# A nanobody against an AlpA family phage regulatory protein

A tryptophan on a short helix near the N-terminus is the most distinctive residue of this site on an AlpA family phage regulatory protein from Pseudomonadota. The site also includes a loop bearing a tyrosine, a helical aspartate and a cluster of aliphatic side chains.

Target: MSDTKSSPRSDVWSQRTGYVRLADILAPAGPLPIGRSTWWQGVRDGRYPKPVKLGPRITAWRVADVLKLIEQGVS

Starting nanobody: EVQLQASGGGLVQAGGSLRLSCAASGSGFSILSMAWYRQSPGKERELVAKSSILGITYADSVKGRFTISNDAAKNTVDLQMNSLKPEDTAVYYCNARFLLTPDSPLGSPDVWGQGTQVTVSS

All structures and outcomes here were predicted computationally, and none was tested at the bench. Numbering runs sequentially along each chain, without an antibody scheme.

In the starting model, the target's Trp13 was surrounded by nanobody residues from CDR1, CDR2 and the framework. CDR2 also reached the aliphatic cluster, while CDR3 lay along the target's Tyr19. Each design was made from the best one so far, called the reference, and compared with it. Mutations, always in the nanobody, were carried forward only when a design became the new reference.

## 1. L32H/I56M

L32H/I56M left predicted affinity about the same. In CDR1, His32 kept the leucine's contacts with the target's Val20 and Asp24 and added a hydrogen bond to the aspartate. Position 56 in CDR2 had no persistent contact as either residue. The nanobody's Lys50 also gained a salt bridge to Asp24, but these polar additions brought no net benefit, perhaps because they had to displace water.

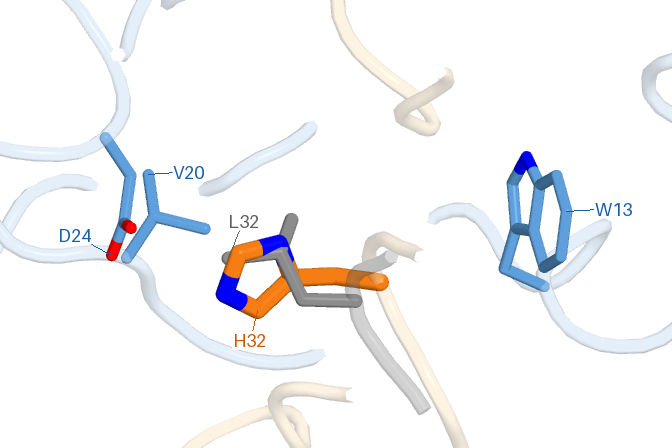
L32H near the target's Trp13, Val20 and Asp24, with the old side chain in gray, the new one in orange and target residues in blue. In every panel, a dashed line is a polar contact in that particular model; some don't hold up in repeat predictions, and the text doesn't count them.

## 2. I53D/L54I

With I53D/L54I, computed binding fell sharply, and the nanobody could no longer be placed reliably. In CDR2, Ile53 had rested against the target's Trp13 and Val63, and Leu54 against its Ile25, Pro31, Val66, Leu67 and Ile70. A carboxylate would be costly in such nonpolar surroundings, and isoleucine branches earlier than leucine. Either change could have been responsible.

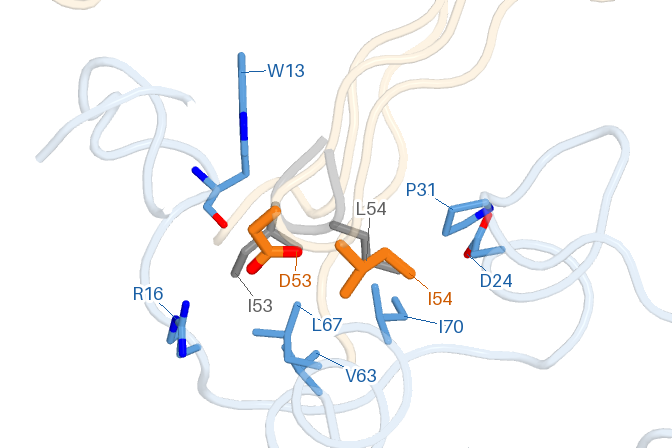
I53D/L54I with target residues including Trp13, Pro31, Val63, Leu67 and Ile70.

## 3. L99P

L99P was predicted to be harmless. This CDR3 position traded a contact with the target's Gln15 for one with Gly18, and the nanobody's Ile53 picked up the target's Leu67. The loop apparently accommodated a shorter, more rigid residue here.

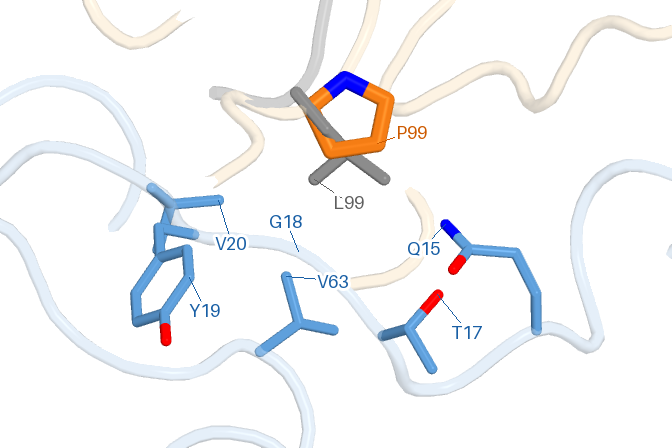
L99P beside the target's Gln15, Gly18, Tyr19 and Val20.

## 4. L32T/L100P

The modelled interface deteriorated badly with L32T/L100P, leaving no trustworthy binding mode. Leu100 in CDR3 had formed a backbone-to-backbone hydrogen bond with the target's Tyr19 and laid its side chain against the target's Tyr19, Arg21 and Leu54. Proline lacks an amide hydrogen and restricts the backbone, so it may have disrupted that pairing. Threonine also offered less surface to the target's Val20 and Asp24 than Leu32 had.

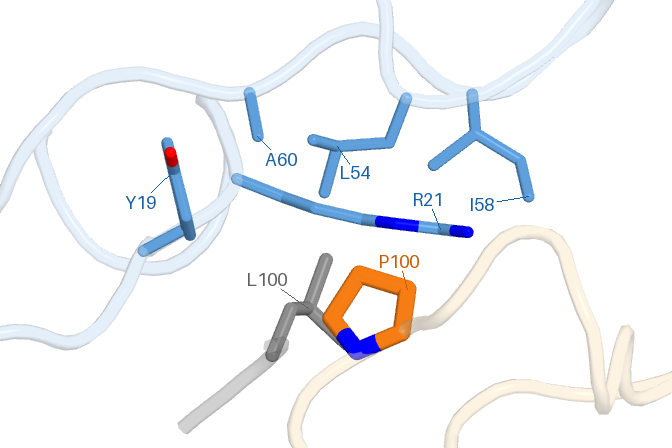
L100P with the target's Tyr19, Arg21, Leu54 and Ile58.

## 5. S30K

S30K made no appreciable difference to predicted affinity. Ser30 in CDR1 had only grazed the target's Gln15, whereas the longer lysine lay against it. Contact with a flexible polar side chain seemed to be worth little.

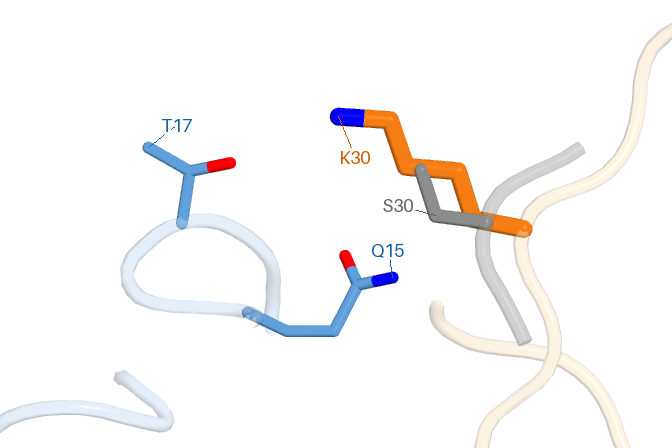
S30K next to the target's Gln15 and Thr17.

## 6. R97Q

Predicted affinity was higher with R97Q, which became the reference. Arg97 in CDR3 had formed a salt bridge with the target's Asp24, and the glutamine merely brushed that residue. Elsewhere, the nanobody's Pro105 gained contact with the target's Ile58, while its Leu32 lost Val20.

The contacts do not readily explain why giving up a salt bridge helped. Possibly the arginine cost more in desolvation than it returned, or the smaller residue let CDR3 settle better.

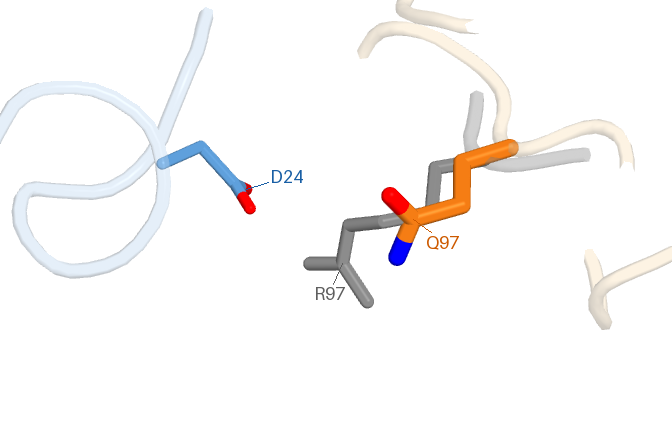
R97Q opposite the target's Asp24.

## 7. L100D/P102R

L100D/P102R was expected to hurt severely, and no credible complex emerged. Both original CDR3 residues had leaned on the target's Tyr19. Although aspartate might in principle pair with the target's Arg21, it would give up the leucine's nonpolar surface, while arginine would remove the proline's constraint on the loop. Their separate effects could not be resolved.

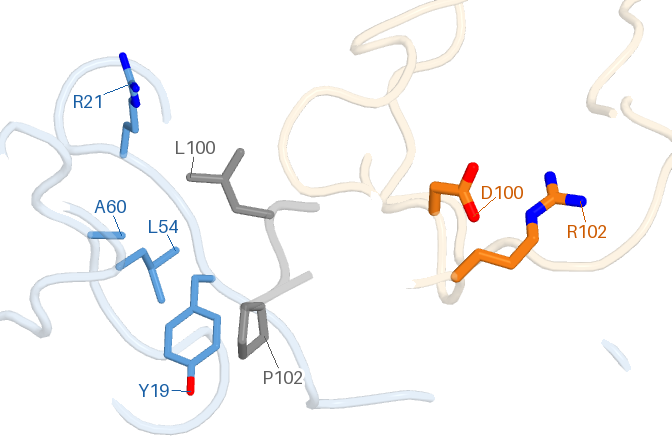
L100D/P102R laid onto the earlier design's pose, with the target's Tyr19, Arg21 and Leu54.

## 8. L106I

Computed binding held steady with L106I. Leu106 in CDR3 had sat against the target's Ile58, while isoleucine only skimmed Ile58 and Arg21. Since loosening it cost nothing evident, this contact was probably peripheral.

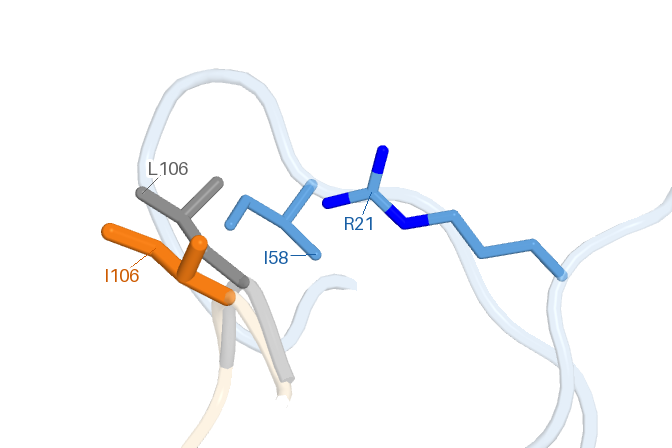
L106I near the target's Arg21 and Ile58.

## 9. G55V

G55V was predicted to be neutral. Gly55 in CDR2 had hardly reached the target's Pro31, and valine settled against both Gly30 and Pro31. The nanobody's Ile53 and Val77 gained contacts with the target's Leu67 and Trp13, respectively, but its Leu32 lost Asp24 and its Leu54 lost Ile25. The gains and losses may have cancelled.

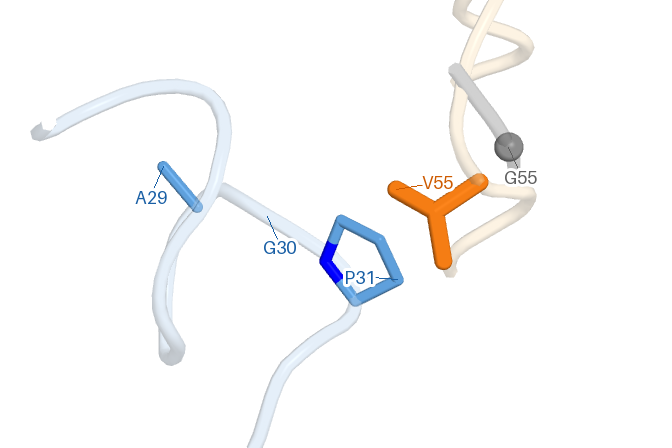
G55V against the target's Ala29, Gly30 and Pro31.

## 10. L32I/P105G

Predicted affinity was much lower for L32I/P105G. Leu32 had contacted the target's Asp24, whereas isoleucine made only glancing contact with Trp13, Tyr19 and Val20. In CDR3, glycine gave up the proline's packing on the target's Leu54 and Ile58 and probably loosened the loop. The nanobody's Ile31 also lost the target's Val12. A new salt bridge from Lys50 and a hydrogen bond from Gln97, both to the target's Asp24, did not compensate.

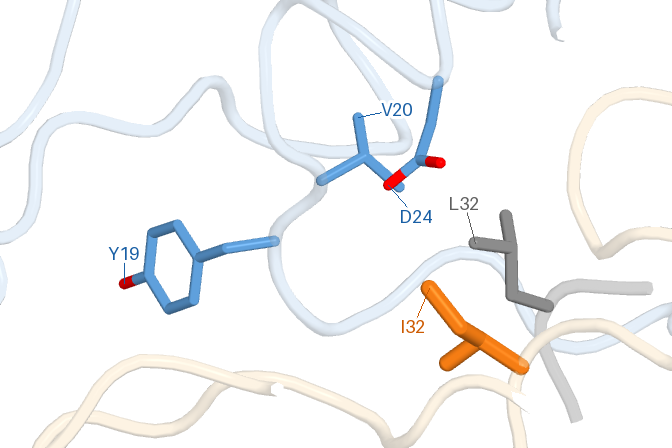
L32I with the target's Tyr19, Val20 and Asp24.

## 11. S33P/M34R/L99Y/L100M

S33P/M34R/L99Y/L100M was predicted to be very harmful, and the nanobody's placement became uncertain. The CDR1 mutations put a proline and a charge at positions that had lightly touched the target's Trp13. In CDR3, a bulky ring replaced Leu99, which in this reference lay against the target's Gly18 and Val63, and flexible methionine replaced Leu100 beside Tyr19. No single mutation could be blamed.

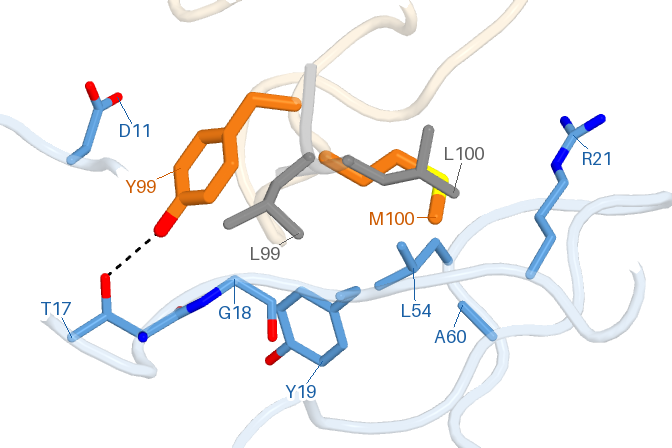
L99Y/L100M with target residues including Gly18, Tyr19, Arg21 and Leu54.

## 12. S51I

The modelled interface was no better or worse with S51I. Isoleucine at this CDR2 position made fuller contact with the target's Trp13 than serine had, and the nanobody's Leu32 and Leu54 both reached the target's Val20. There was evidently room for a larger side chain, although filling it this way earned nothing.

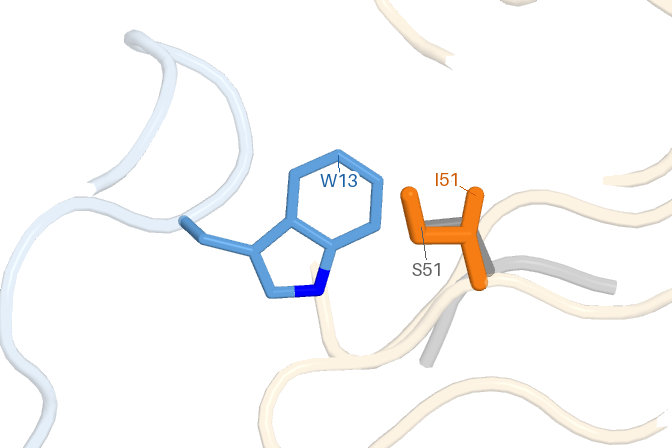
S51I beside the target's Trp13.

## 13. S52E/G55H/L100H/P102A

Computed binding dropped steeply with S52E/G55H/L100H/P102A, which gave no dependable docking. In CDR2, Ser52 and Gly55 had been small residues at the fringes of the target's Trp13 and Pro31, respectively. In CDR3, both Leu100 and Pro102 had contacted the target's Tyr19. Added charge and bulk in one loop, or poorer nonpolar contact in the other, could account for the loss.

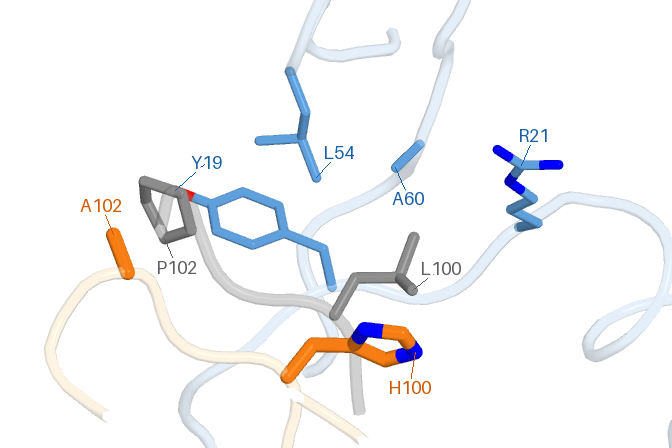
L100H/P102A laid onto the earlier design's pose, with the target's Tyr19, Arg21 and Leu54.

## 14. L99G

L99G lowered predicted affinity. Glycine gave up the leucine's contacts with the target's Gly18 and Val63 and only brushed Tyr19. The nanobody's Pro105 lost the target's Ile58, although its Leu32, Met34 and Ile53 gained Val20, Val12 and Arg16, respectively. Because proline had been tolerated here in the starting design, the position may need some bulk or backbone restraint more than leucine itself.

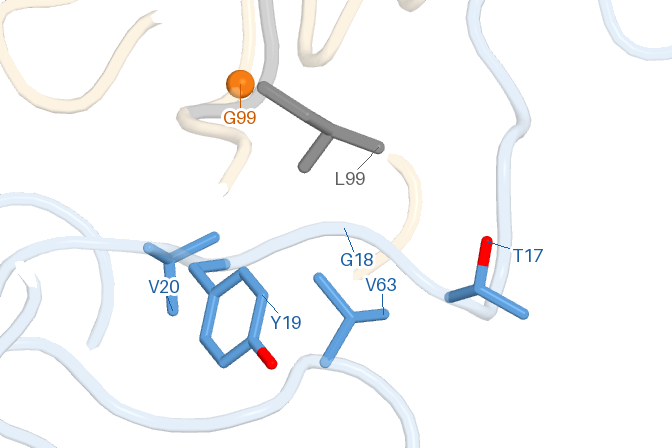
L99G near the target's Gly18, Tyr19 and Val63.

## 15. S33D/L54V/L99W/L100W

S33D/L54V/L99W/L100W was expected to hurt greatly, and no convincing arrangement of the two proteins remained. Valine shortened the side chain that had reached into the target's aliphatic cluster, and aspartate introduced a charge near its Trp13. Adjacent tryptophans may also have crowded CDR3 where the leucines had met the target's Gly18 and Tyr19. Any of these could have contributed.

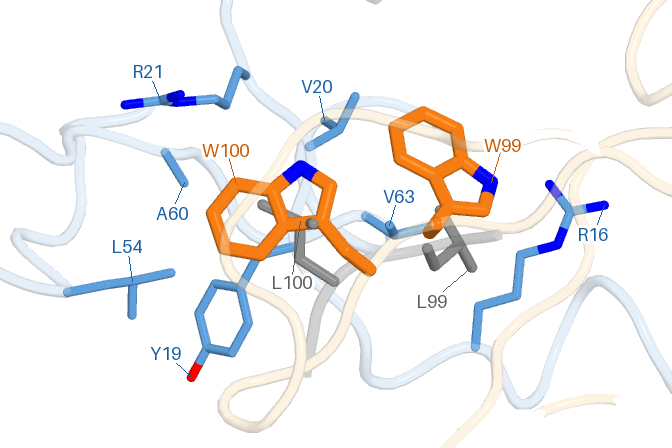
L99W/L100W with target residues including Tyr19, Arg21, Leu54 and Val63.

## 16. S30G/I53L/T57I/L100I

The modelled interface improved with S30G/I53L/T57I/L100I, and this design became the reference. Ile100 preserved the backbone hydrogen bond to the target's Tyr19 and the packing on its Tyr19, Arg21 and Leu54. In CDR2, Ile57 lay against the target's Gly30 and Pro31, which threonine had only skirted. Leu53 kept the target's Trp13 but lost Val63, and Gly30 of the nanobody gave up a faint contact with Gln15.

The nanobody's Leu32 also regained the target's Val20, and Gln97 hydrogen-bonded to Asp24. The extra nonpolar contact at position 57 was a plausible contributor, but no mutation was tested alone.

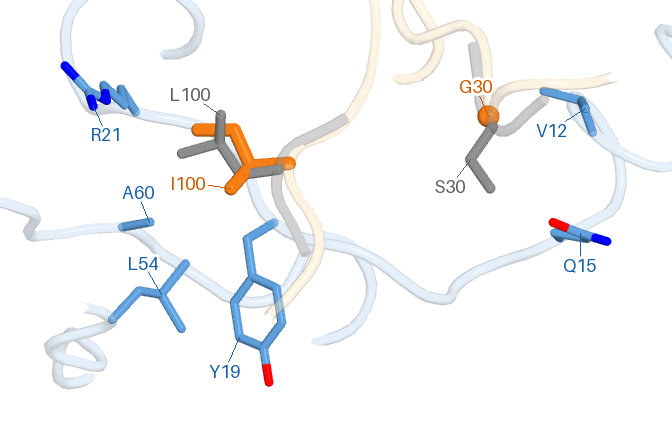
S30G/L100I with target residues including Gln15, Tyr19, Arg21 and Leu54.

## 17. L54N

L54N alone sent computed binding far down, and the complex could not be modelled with confidence. Asparagine is close to leucine in shape, but its amide would find few hydrogen-bonding partners among the target's Ile25, Pro31, Val66, Leu67 and Ile70. This pointed to the nanobody's Leu54 as a hydrophobic anchor.

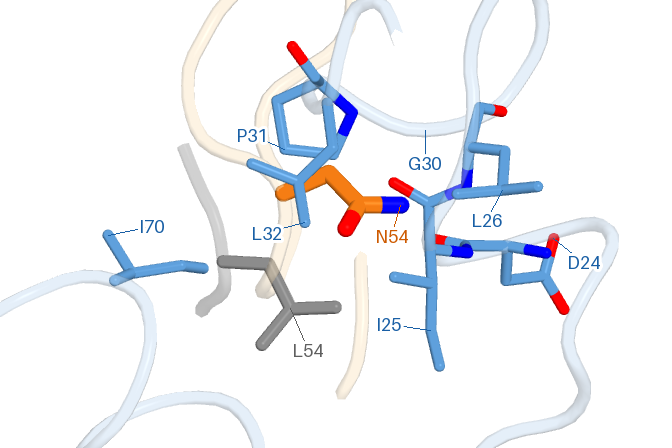
L54N laid onto the earlier design's pose, with target residues including Ile25, Pro31 and Ile70.

## 18. L32F/S51R

L32F/S51R was predicted to be helpful and became the reference. Phe32 kept the leucine's contacts with the target's Val20 and Asp24, now with a broader side chain. Arg51 lay against the target's Trp13, where serine had made no lasting contact. The nanobody's Lys50 gained a salt bridge to Asp24, and its Leu53 reached the target's Val63.

Arginine can interact favorably with an indole ring, which might distinguish it from the neutral S51I result, but the benefit could equally have come from phenylalanine.

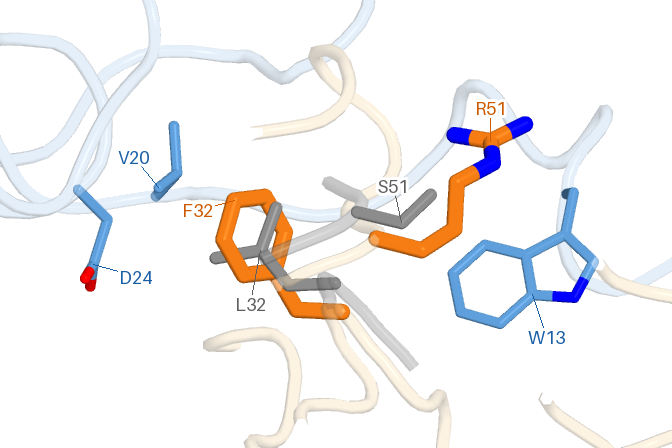
L32F/S51R with the target's Trp13, Val20 and Asp24.

## The final design and what the target favors

The best design carried S30G/L32F/S51R/I53L/T57I/R97Q/L100I. Its predicted affinity was far higher than that of the starting nanobody, and its interface was modelled with confidence.

Final nanobody: EVQLQASGGGLVQAGGSLRLSCAASGSGFGIFSMAWYRQSPGKERELVAKRSLLGIIYADSVKGRFTISNDAAKNTVDLQMNSLKPEDTAVYYCNAQFLITPDSPLGSPDVWGQGTQVTVSS

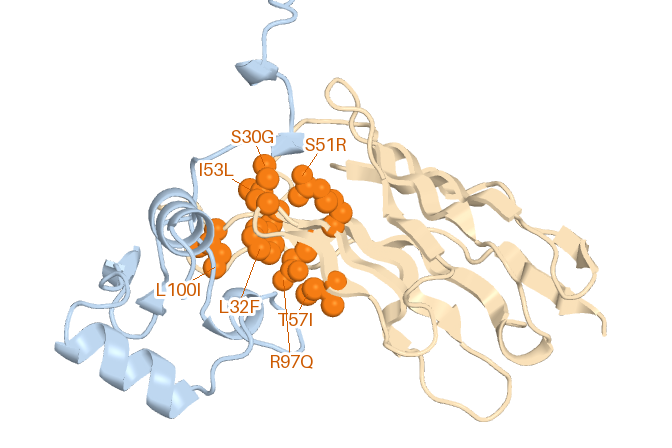
The final complex, with the target in pale blue, the nanobody in pale orange and the side chains that differ from the start as orange spheres.

The predictions favor leucine at nanobody position 54, seated in the target's aliphatic cluster, and leucine or isoleucine at 100, with the backbone paired to the target's Tyr19. Other residues at 100 appeared only in designs with much lower predicted affinity, though always alongside other mutations. Pro102 and Pro105 extended this CDR3 surface and seem worth keeping.

Around the target's Trp13, the models favor an aliphatic residue at 53 and allow a large side chain at 51, with arginine in the best design. They accommodate leucine, histidine or phenylalanine at 32, facing the target's Val20 and Asp24, and isoleucine at 57, against its Gly30 and Pro31. At 97, they prefer glutamine to arginine.

The predictions argue most directly against a polar residue at 54 and glycine at 99, and more tentatively against β-branched residues at 32 or 54 and acidic ones at 53 or 100. They favor preserving the nonpolar packing, since added polar contacts to the target's Asp24 did not by themselves signal better computed binding.